Side-chain changes in a nanobody against a Flavobacterium DUF1801 protein

A glycine sat in the middle of the site, in a loop where its lack of a side chain left the backbone open to a binding partner. That loop and a nearby helix belonged to the target, a DUF1801 domain-containing protein from Flavobacterium, and the binder was a nanobody of 117 residues. All structures and outcomes here were computed rather than measured, and real binding may differ.

Target sequence: MDTETASFFEKLSHPLQAGILHLRDGIKNSFPSLRENIKWNAPNYQYKDIDFLTFNLAKPKEIRLVLHRGAKVKEALTDNLIDDQSGLLQWAAKDRAILTFSSMDEITAQEQNLKAIIQKWMDRL

Starting nanobody: QVQLQESGGGLVEAGGSLRLSCLGSGLATVYAIAGWFRQAPGKEREFVASIRLFSGRTNYADSVKGRFTISRDNAKNTVYLQMSSLKPEDTAVYYCAGGNMEKPGVWGQGTQVTVSS

Here is the predicted structure of the unmutated complex.
Amino acid sequence: MDTETASFFEKLSHPLQAGILHLRDGIKNSFPSLRENIKWNAPNYQYKDIDFLTFNLAKPKEIRLVLHRGAKVKEALTDNLIDDQSGLLQWAAKDRAILTFSSMDEITAQEQNLKAIIQKWMDRL
Amino acid sequence: QVQLQESGGGLVEAGGSLRLSCLGSGLATVYAIAGWFRQAPGKEREFVASIRLFSGRTNYADSVKGRFTISRDNAKNTVYLQMSSLKPEDTAVYYCAGGNMEKPGVWGQGTQVTVSS
Repeated sequence: MDTETASFFEKLSHPLQAGILHLRDGIKNSFPSLRENIKWNAPNYQYKDIDFLTFNLAKPKEIRLVLHRGAKVKEALTDNLIDDQSGLLQWAAKDRAILTFSSMDEITAQEQNLKAIIQKWMDRL
Repeated sequence: QVQLQESGGGLVEAGGSLRLSCLGSGLATVYAIAGWFRQAPGKEREFVASIRLFSGRTNYADSVKGRFTISRDNAKNTVYLQMSSLKPEDTAVYYCAGGNMEKPGVWGQGTQVTVSS
């Protein structure tokens, strides 16, 4: 864990910080091969050097996770990158989707869906 | 596996009201969204209303806005559709669904609503 990442979490002050830490622990425990760093003033995760999962903590009443394919240009997609029957993803582009959580109850209820989604996304990187 | 069971359909006069229920044990564990669709004879199944099960955020088809209200009770594993100011064109089989409303992961068997003029 680098110094910038350690400093971010030591200084973390967010109304939903217990939820943020729970999500972080779940991601790290389920996907130990991911590299964690800070990008865009938030925790960011890389798979095979591709940025693909990034927190957005700008709003105090919610936690957003953004799934993406980083800055690397890829071939155009005809459909959304993965199939999500849970309805948890809100698609902004075919290779960019947002998950939004507003409570610990929601995080724990959707945890299995989140893990399945992350795995499917990684499989497409 | 989530199984959905609709109830509350029936025959009602125009201007009347009905409340549909959708029971789905484990619905909020497997899916983030539940909703209602309907299918009139000779027509394609169409979206009616949806609700995000934890936030309560709703979405409605234009044809039912102001007349229908979707709600949920997660403790009872139940989603409701309150229908008011019913019109003959609301006559259809109503289906409960769970998941992505563009491509639901699960459907109920449907309940008939018939609105007489």

Residues were numbered sequentially along each chain, without an antibody scheme. In the starting model, the binder's A32 and N100 formed backbone-to-backbone hydrogen bonds with the target loop at S86 and Q85, while its R52 bonded to the backbone of the target glycine, G87. The binder's A28, V30 and F54 met the target helix. Each variant was made from the working design, meaning the best so far, and compared with it. Every change was in the binder.

1. N100S shortened the CDR3 asparagine whose backbone paired with that of target Q85. The predicted effect on binding was about neutral, and N100 stayed. Serine made the same hydrogen bond, probably because the bond used only main-chain atoms and another small polar residue could hold them in place.

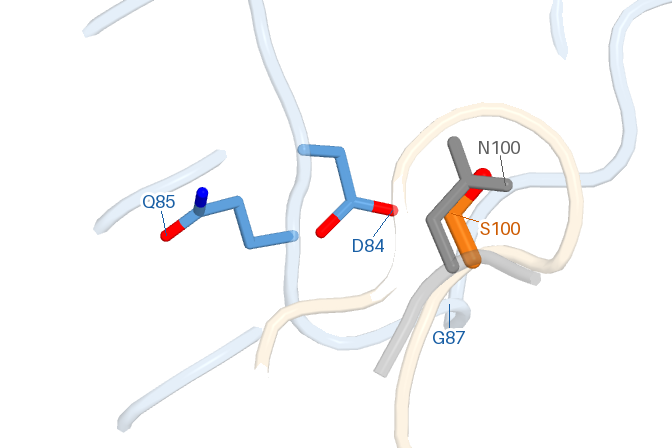
N100S is shown with target D84, Q85 and G87, with the old side chain in gray, the new one in orange and the target residues in blue. The close-ups each come from a single predicted structure, whose polar contacts are dashed; only those that persist from model to model count as bonds in the text.

2. A28S added a hydroxyl to a CDR1 alanine whose backbone bonded to target Q110. Versus the working design, this variant was predicted to bind far worse. It could not be placed reliably on the target, so the contacts did not explain why so small a change cost so much.

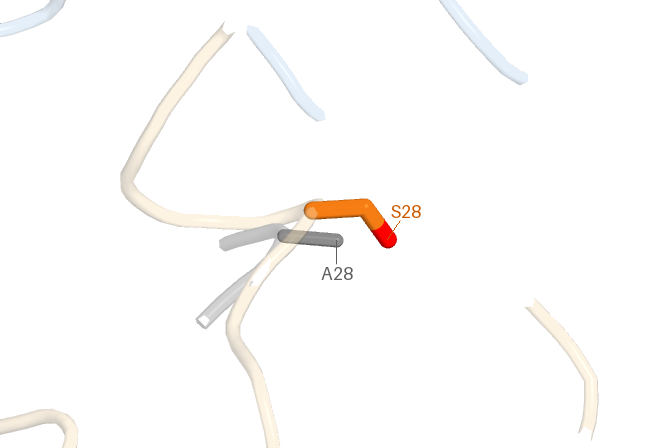
A28S is shown with no target residue near enough to be drawn.

3. F54L put leucine in place of the CDR2 phenylalanine that rested against E106 and A109 of the target helix. With this change applied, contact with the target was expected to weaken greatly. No dependable bound arrangement emerged. Leucine is hydrophobic too, but smaller and branched, so the helix may have needed the broad, flat face of a ring.

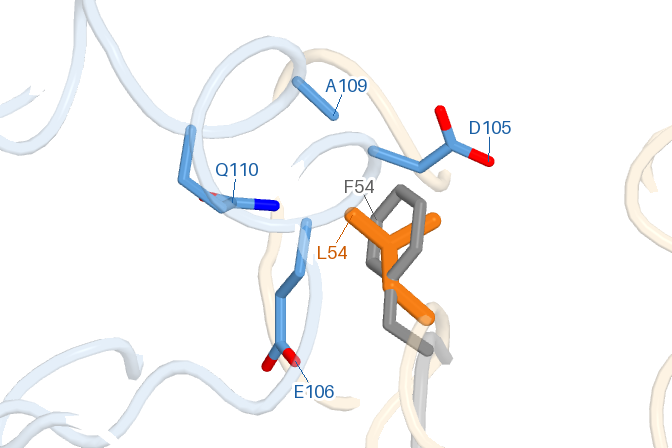
F54L is shown beside target D105, E106, A109 and Q110.

4. A32T+N100M altered two residues that paired backbones with the target loop: A32 in CDR1, which bonded to target S86 and lay against L88, and N100, which bonded to target Q85. The call on predicted binding was far worse, and the binder's position became uncertain. Branched threonine or long methionine may have crowded the pairing, but their effects could not be separated.

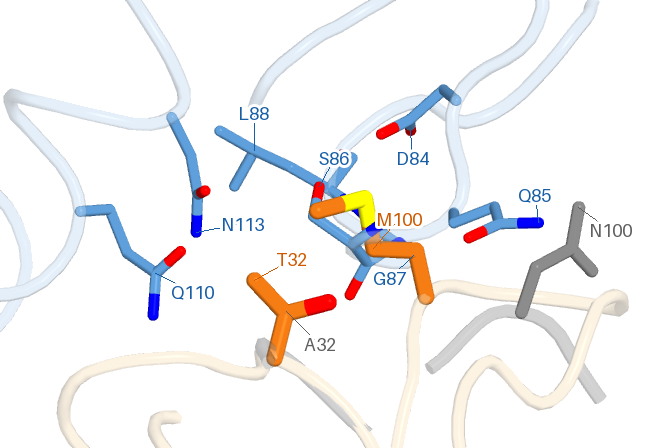
A32T+N100M is laid onto the earlier design's pose, with target D84 through L88, Q110 and N113.

5. Y31E replaced a CDR1 tyrosine that leaned on target Q85 and S86. Swapping in glutamate was predicted to leave the nanobody a much weaker binder, and the model found no convincing placement for it. Loss of the ring's packing surface was a likely cause, and a negative charge may also have suited poorly a target loop that carried D83 and D84.

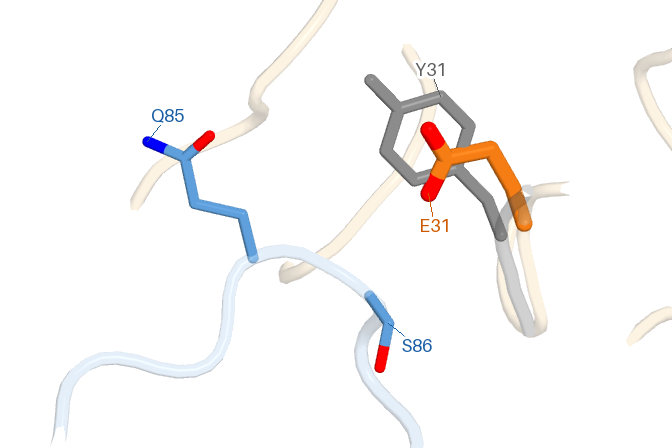
Y31E is laid onto the earlier design's pose, next to target Q85 and S86.

6. F54Y+G105Q added a hydroxyl to the ring lying on target E106 and A109, and gave a side chain to a CDR3 glycine that grazed target Q85. The computed effect on binding was detrimental. No trustworthy complex was available to show whether the more polar ring, the added bulk in CDR3 or both were responsible.

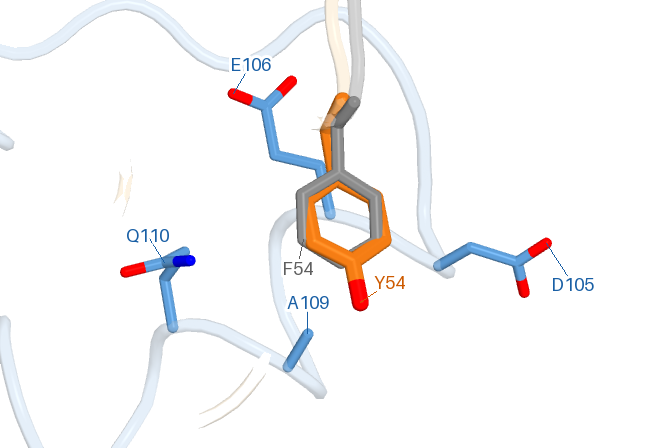
F54Y is shown beside target D105, E106, A109 and Q110.

7. N100Q kept the amide but added a carbon to the residue paired with the backbone of target Q85. Against the working design, it was modelled as binding far worse, with no settled position on the target. Since serine had been tolerated, the trouble seemed to be length: a longer side chain may not have fitted where the two backbones met.

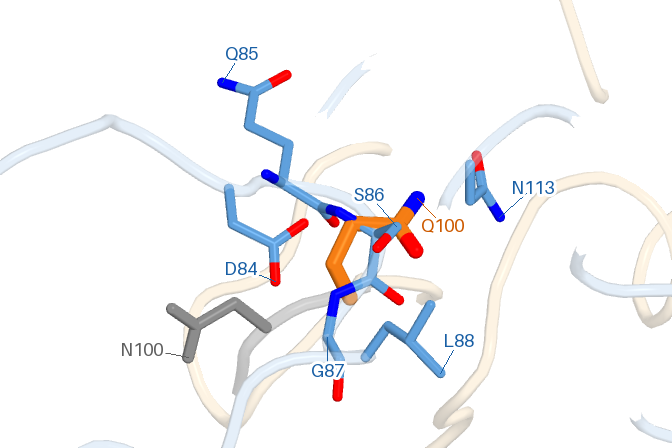
N100Q is laid onto the earlier design's pose, with target D84 through L88 and N113.

8. Y31G+F54L exchanged the tyrosine on target Q85 and S86 for glycine, and the phenylalanine on target E106 and A109 for leucine. When both were applied, the hold on the target was expected to weaken sharply, and the binder could not be located with confidence. F54L had done similar damage alone, so this variant revealed little about glycine at position 31.

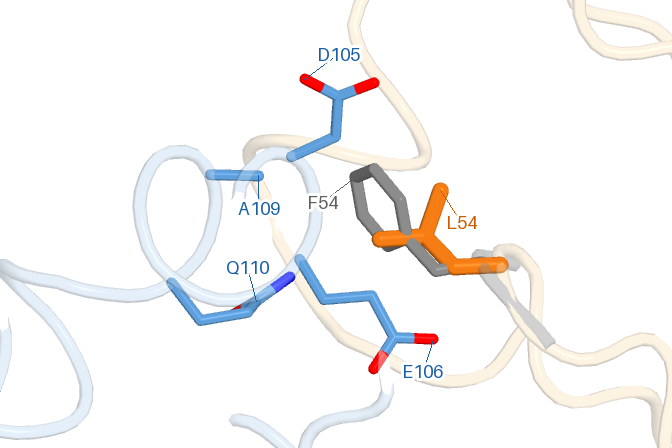
The F54L change of this pair is shown with target D105, E106, A109 and Q110.

9. Y31L+G99L placed leucines at the tyrosine touching target Q85 and S86 and at a CDR3 glycine that brushed target Q85, S86 and G87. The prediction's call was much worse binding, without a reliable bound structure. Losing the ring, filling the space beside the glycine or both could have accounted for it.

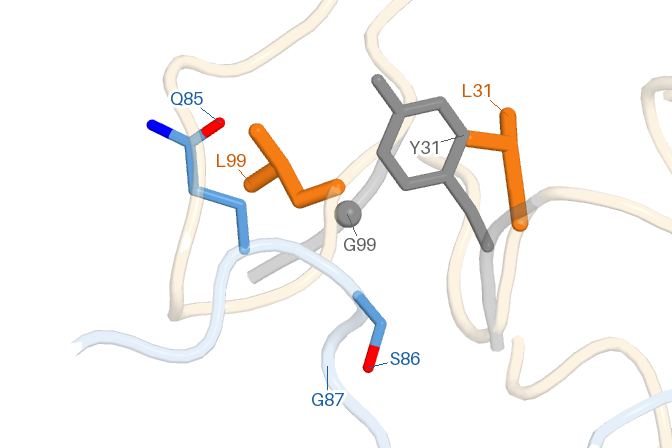
Y31L+G99L is laid onto the earlier design's pose, with target Q85, S86 and G87.

10. I33Q put a polar amide in place of the CDR1 isoleucine that sat against target G87. Swapping it in was predicted to make the nanobody a stronger binder, and this variant became the working design. Q33 formed a hydrogen bond to the backbone of target G87. A glycine offers little greasy surface but leaves its polar main chain accessible, which probably made glutamine the better match.

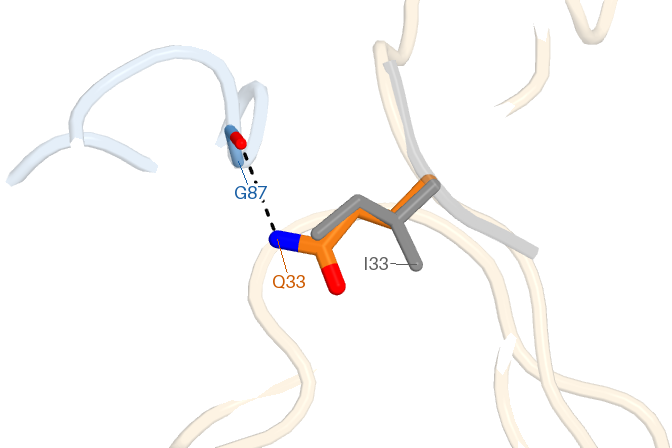
I33Q is shown next to target G87.

11. G99S gave a small side chain to the glycine that lightly touched target Q85, S86 and G87. Its predicted effect on binding was strongly detrimental, and no clear binding position remained. Either there was too little room even for serine, or CDR3 may have relied on a backbone shape that glycine adopts most easily.

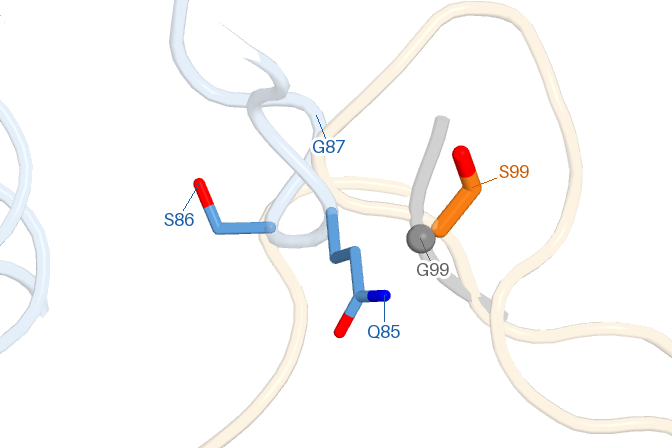
G99S is laid onto the earlier design's pose, with target Q85, S86 and G87.

12. N100L put a hydrophobic residue at the position that paired backbones with target Q85. Compared with the working design, it was predicted to bind far worse. L100 lost the hydrogen bond and only skimmed target D84 through G87. Together with the serine and glutamine results, this suggested that the pairing needed a side chain both short and polar.

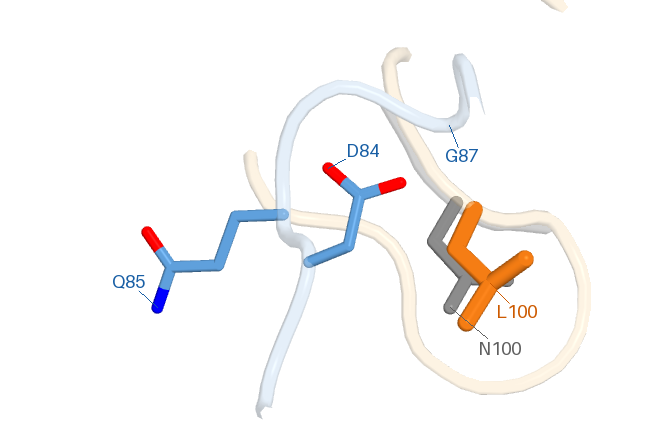
N100L is shown with target D84, Q85 and G87.

13. V30H+G105A changed a CDR1 valine whose backbone bonded to target N113, along with a CDR3 glycine that by then had no consistent target contact. With the pair applied, binding was expected to strengthen, and both changes joined the working design. H30 kept the backbone bond, and A105 made a glancing contact with target Q85. These small differences did not explain the gain, and neither change could be credited alone.

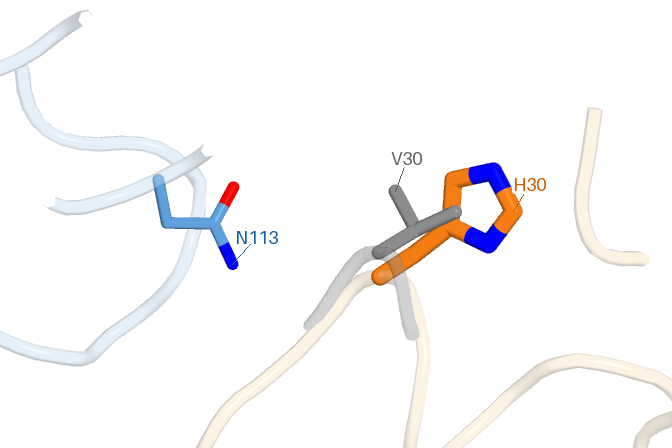
V30H is shown next to target N113.

14. A28S was tried again, in a working design whose A28 only grazed target Q110. The call was essentially no difference in predicted binding, so alanine stayed. S28 bonded through its backbone to target Q110, and the binder's N100 gained a bond to the backbone of target D84, yet neither brought a net benefit. The contrast with variant 2 suggested that the cost of this change depended on the rest of the binder.

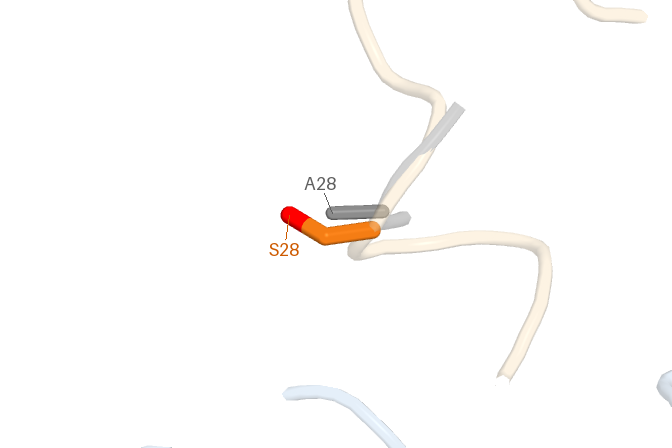
A28S is shown on its own, with no target residue within drawing distance.

15. F54W enlarged the CDR2 ring that lay on target E106 and A109. Bringing in tryptophan was predicted to give a stronger binder, and the change was carried forward. W54 kept both contacts and reached target D105 and Q110 as well, while the binder's A28 regained its backbone bond to target Q110. The double ring probably helped by covering more of the helix, where even polar residues offer carbon atoms to pack against.

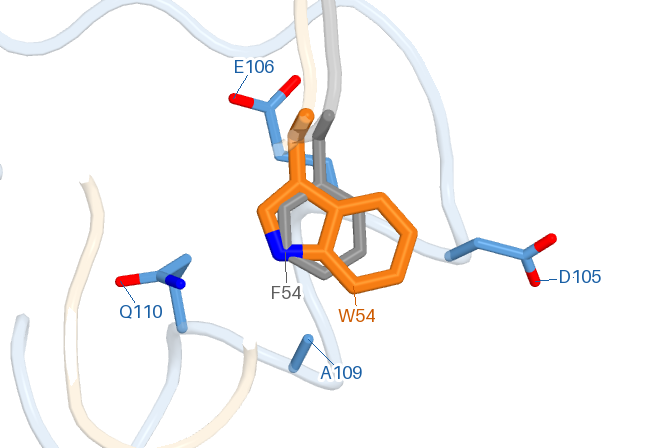
F54W is shown beside target D105, E106, A109 and Q110.

16. G99Y set a large aromatic residue at the glycine that brushed target Q85, S86 and G87. The modelled effect on binding was severely detrimental, and the complex was left poorly defined. Small serine and large tyrosine had now fared alike, which pointed to a need for glycine itself.

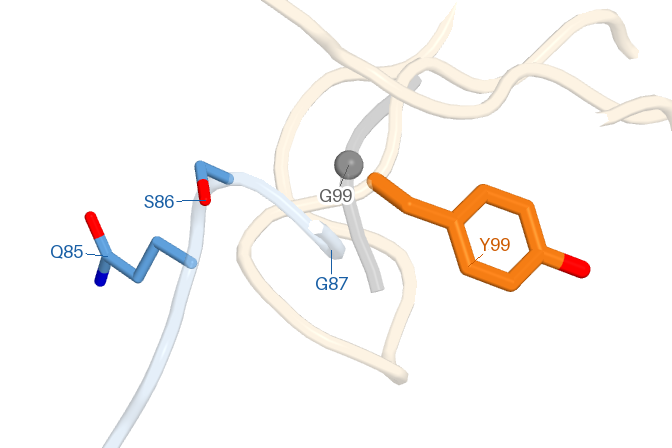
G99Y is laid onto the earlier design's pose, with target Q85, S86 and G87.

17. Y31S put a small polar residue in place of the tyrosine, which now rested on target S86 and bonded through its backbone to target Q110. Versus the working design, the variant was expected to bind worse. S31 kept the backbone bond but lost the packing, and a new contact between the binder's A32 and target G87 did not make up for it. The tyrosine side chain therefore seemed to contribute in its own right.

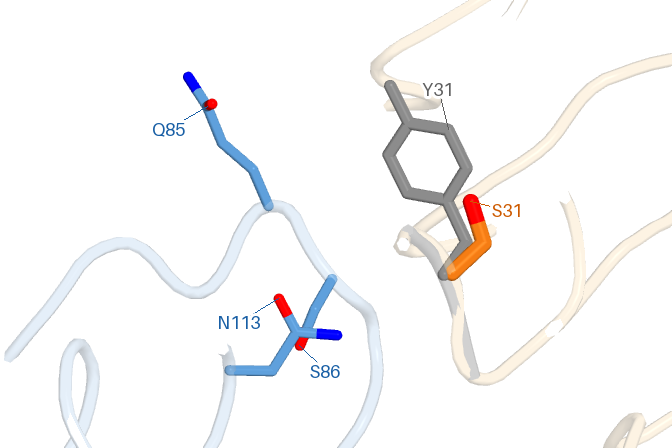
Y31S is shown with target Q85, S86 and N113.

18. Y31Q placed a flexible amide at the same tyrosine, with its packing against target S86 and its backbone bond to target Q110. When it was applied, contact with the target was predicted to weaken greatly. Q31 lost the bond and made only faint contact with target Q85, S86 and Q110, although the binder's A32 again settled against target G87. Losing both packing and bond may explain why glutamine fared worse than serine.

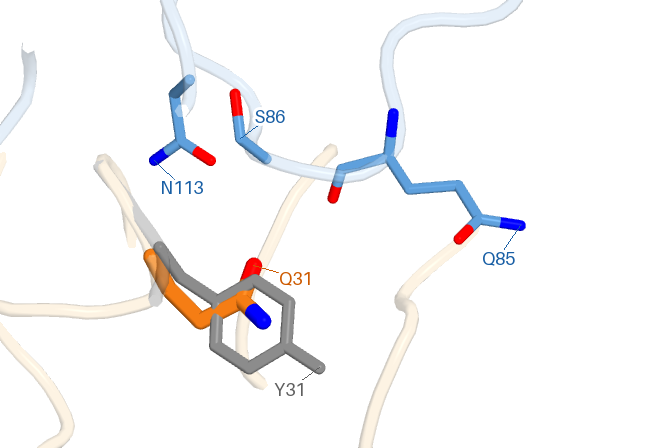
Y31Q is shown with target Q85, S86 and N113.

The best design overall was variant 15, which carried V30H+I33Q+F54W+G105A. It was predicted to bind far better than the starting nanobody, and its interface was modelled with confidence.

Final nanobody: QVQLQESGGGLVEAGGSLRLSCLGSGLATHYAQAGWFRQAPGKEREFVASIRLWSGRTNYADSVKGRFTISRDNAKNTVYLQMSSLKPEDTAVYYCAGGNMEKPAVWGQGTQVTVSS

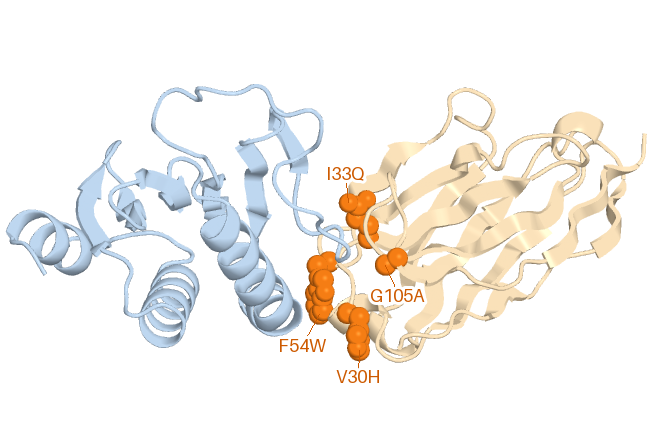
The whole final complex is shown with the target in pale blue, the binder in pale orange and the side chains that differ from the start as orange spheres.

Along the target loop, the predictions favored a binder that hydrogen-bonded to exposed backbone. The binder's A32 and N100 paired with target S86 and Q85, with A32 also resting on target L88, and its Q33 and R52 both bonded to the backbone of target G87. Position 33 did better with glutamine than with isoleucine, and position 100 suited a short polar residue, asparagine or serine. Beside them, the predictions favored tyrosine at 31 to cover target S86, and glycine at 99.

Along the target helix, they favored a broad aromatic side chain at binder position 54, where tryptophan was the best tried. The CDR1 backbone supplied the rest, with A28 and Y31 bonding to target Q110, and T29 and H30 to target N113. The binder's H30 and A105 were supported only as a pair. On these predictions, the changes to avoid were removing the ring at 31 or 54, adding a side chain at 99, and making residue 100 longer or hydrophobic.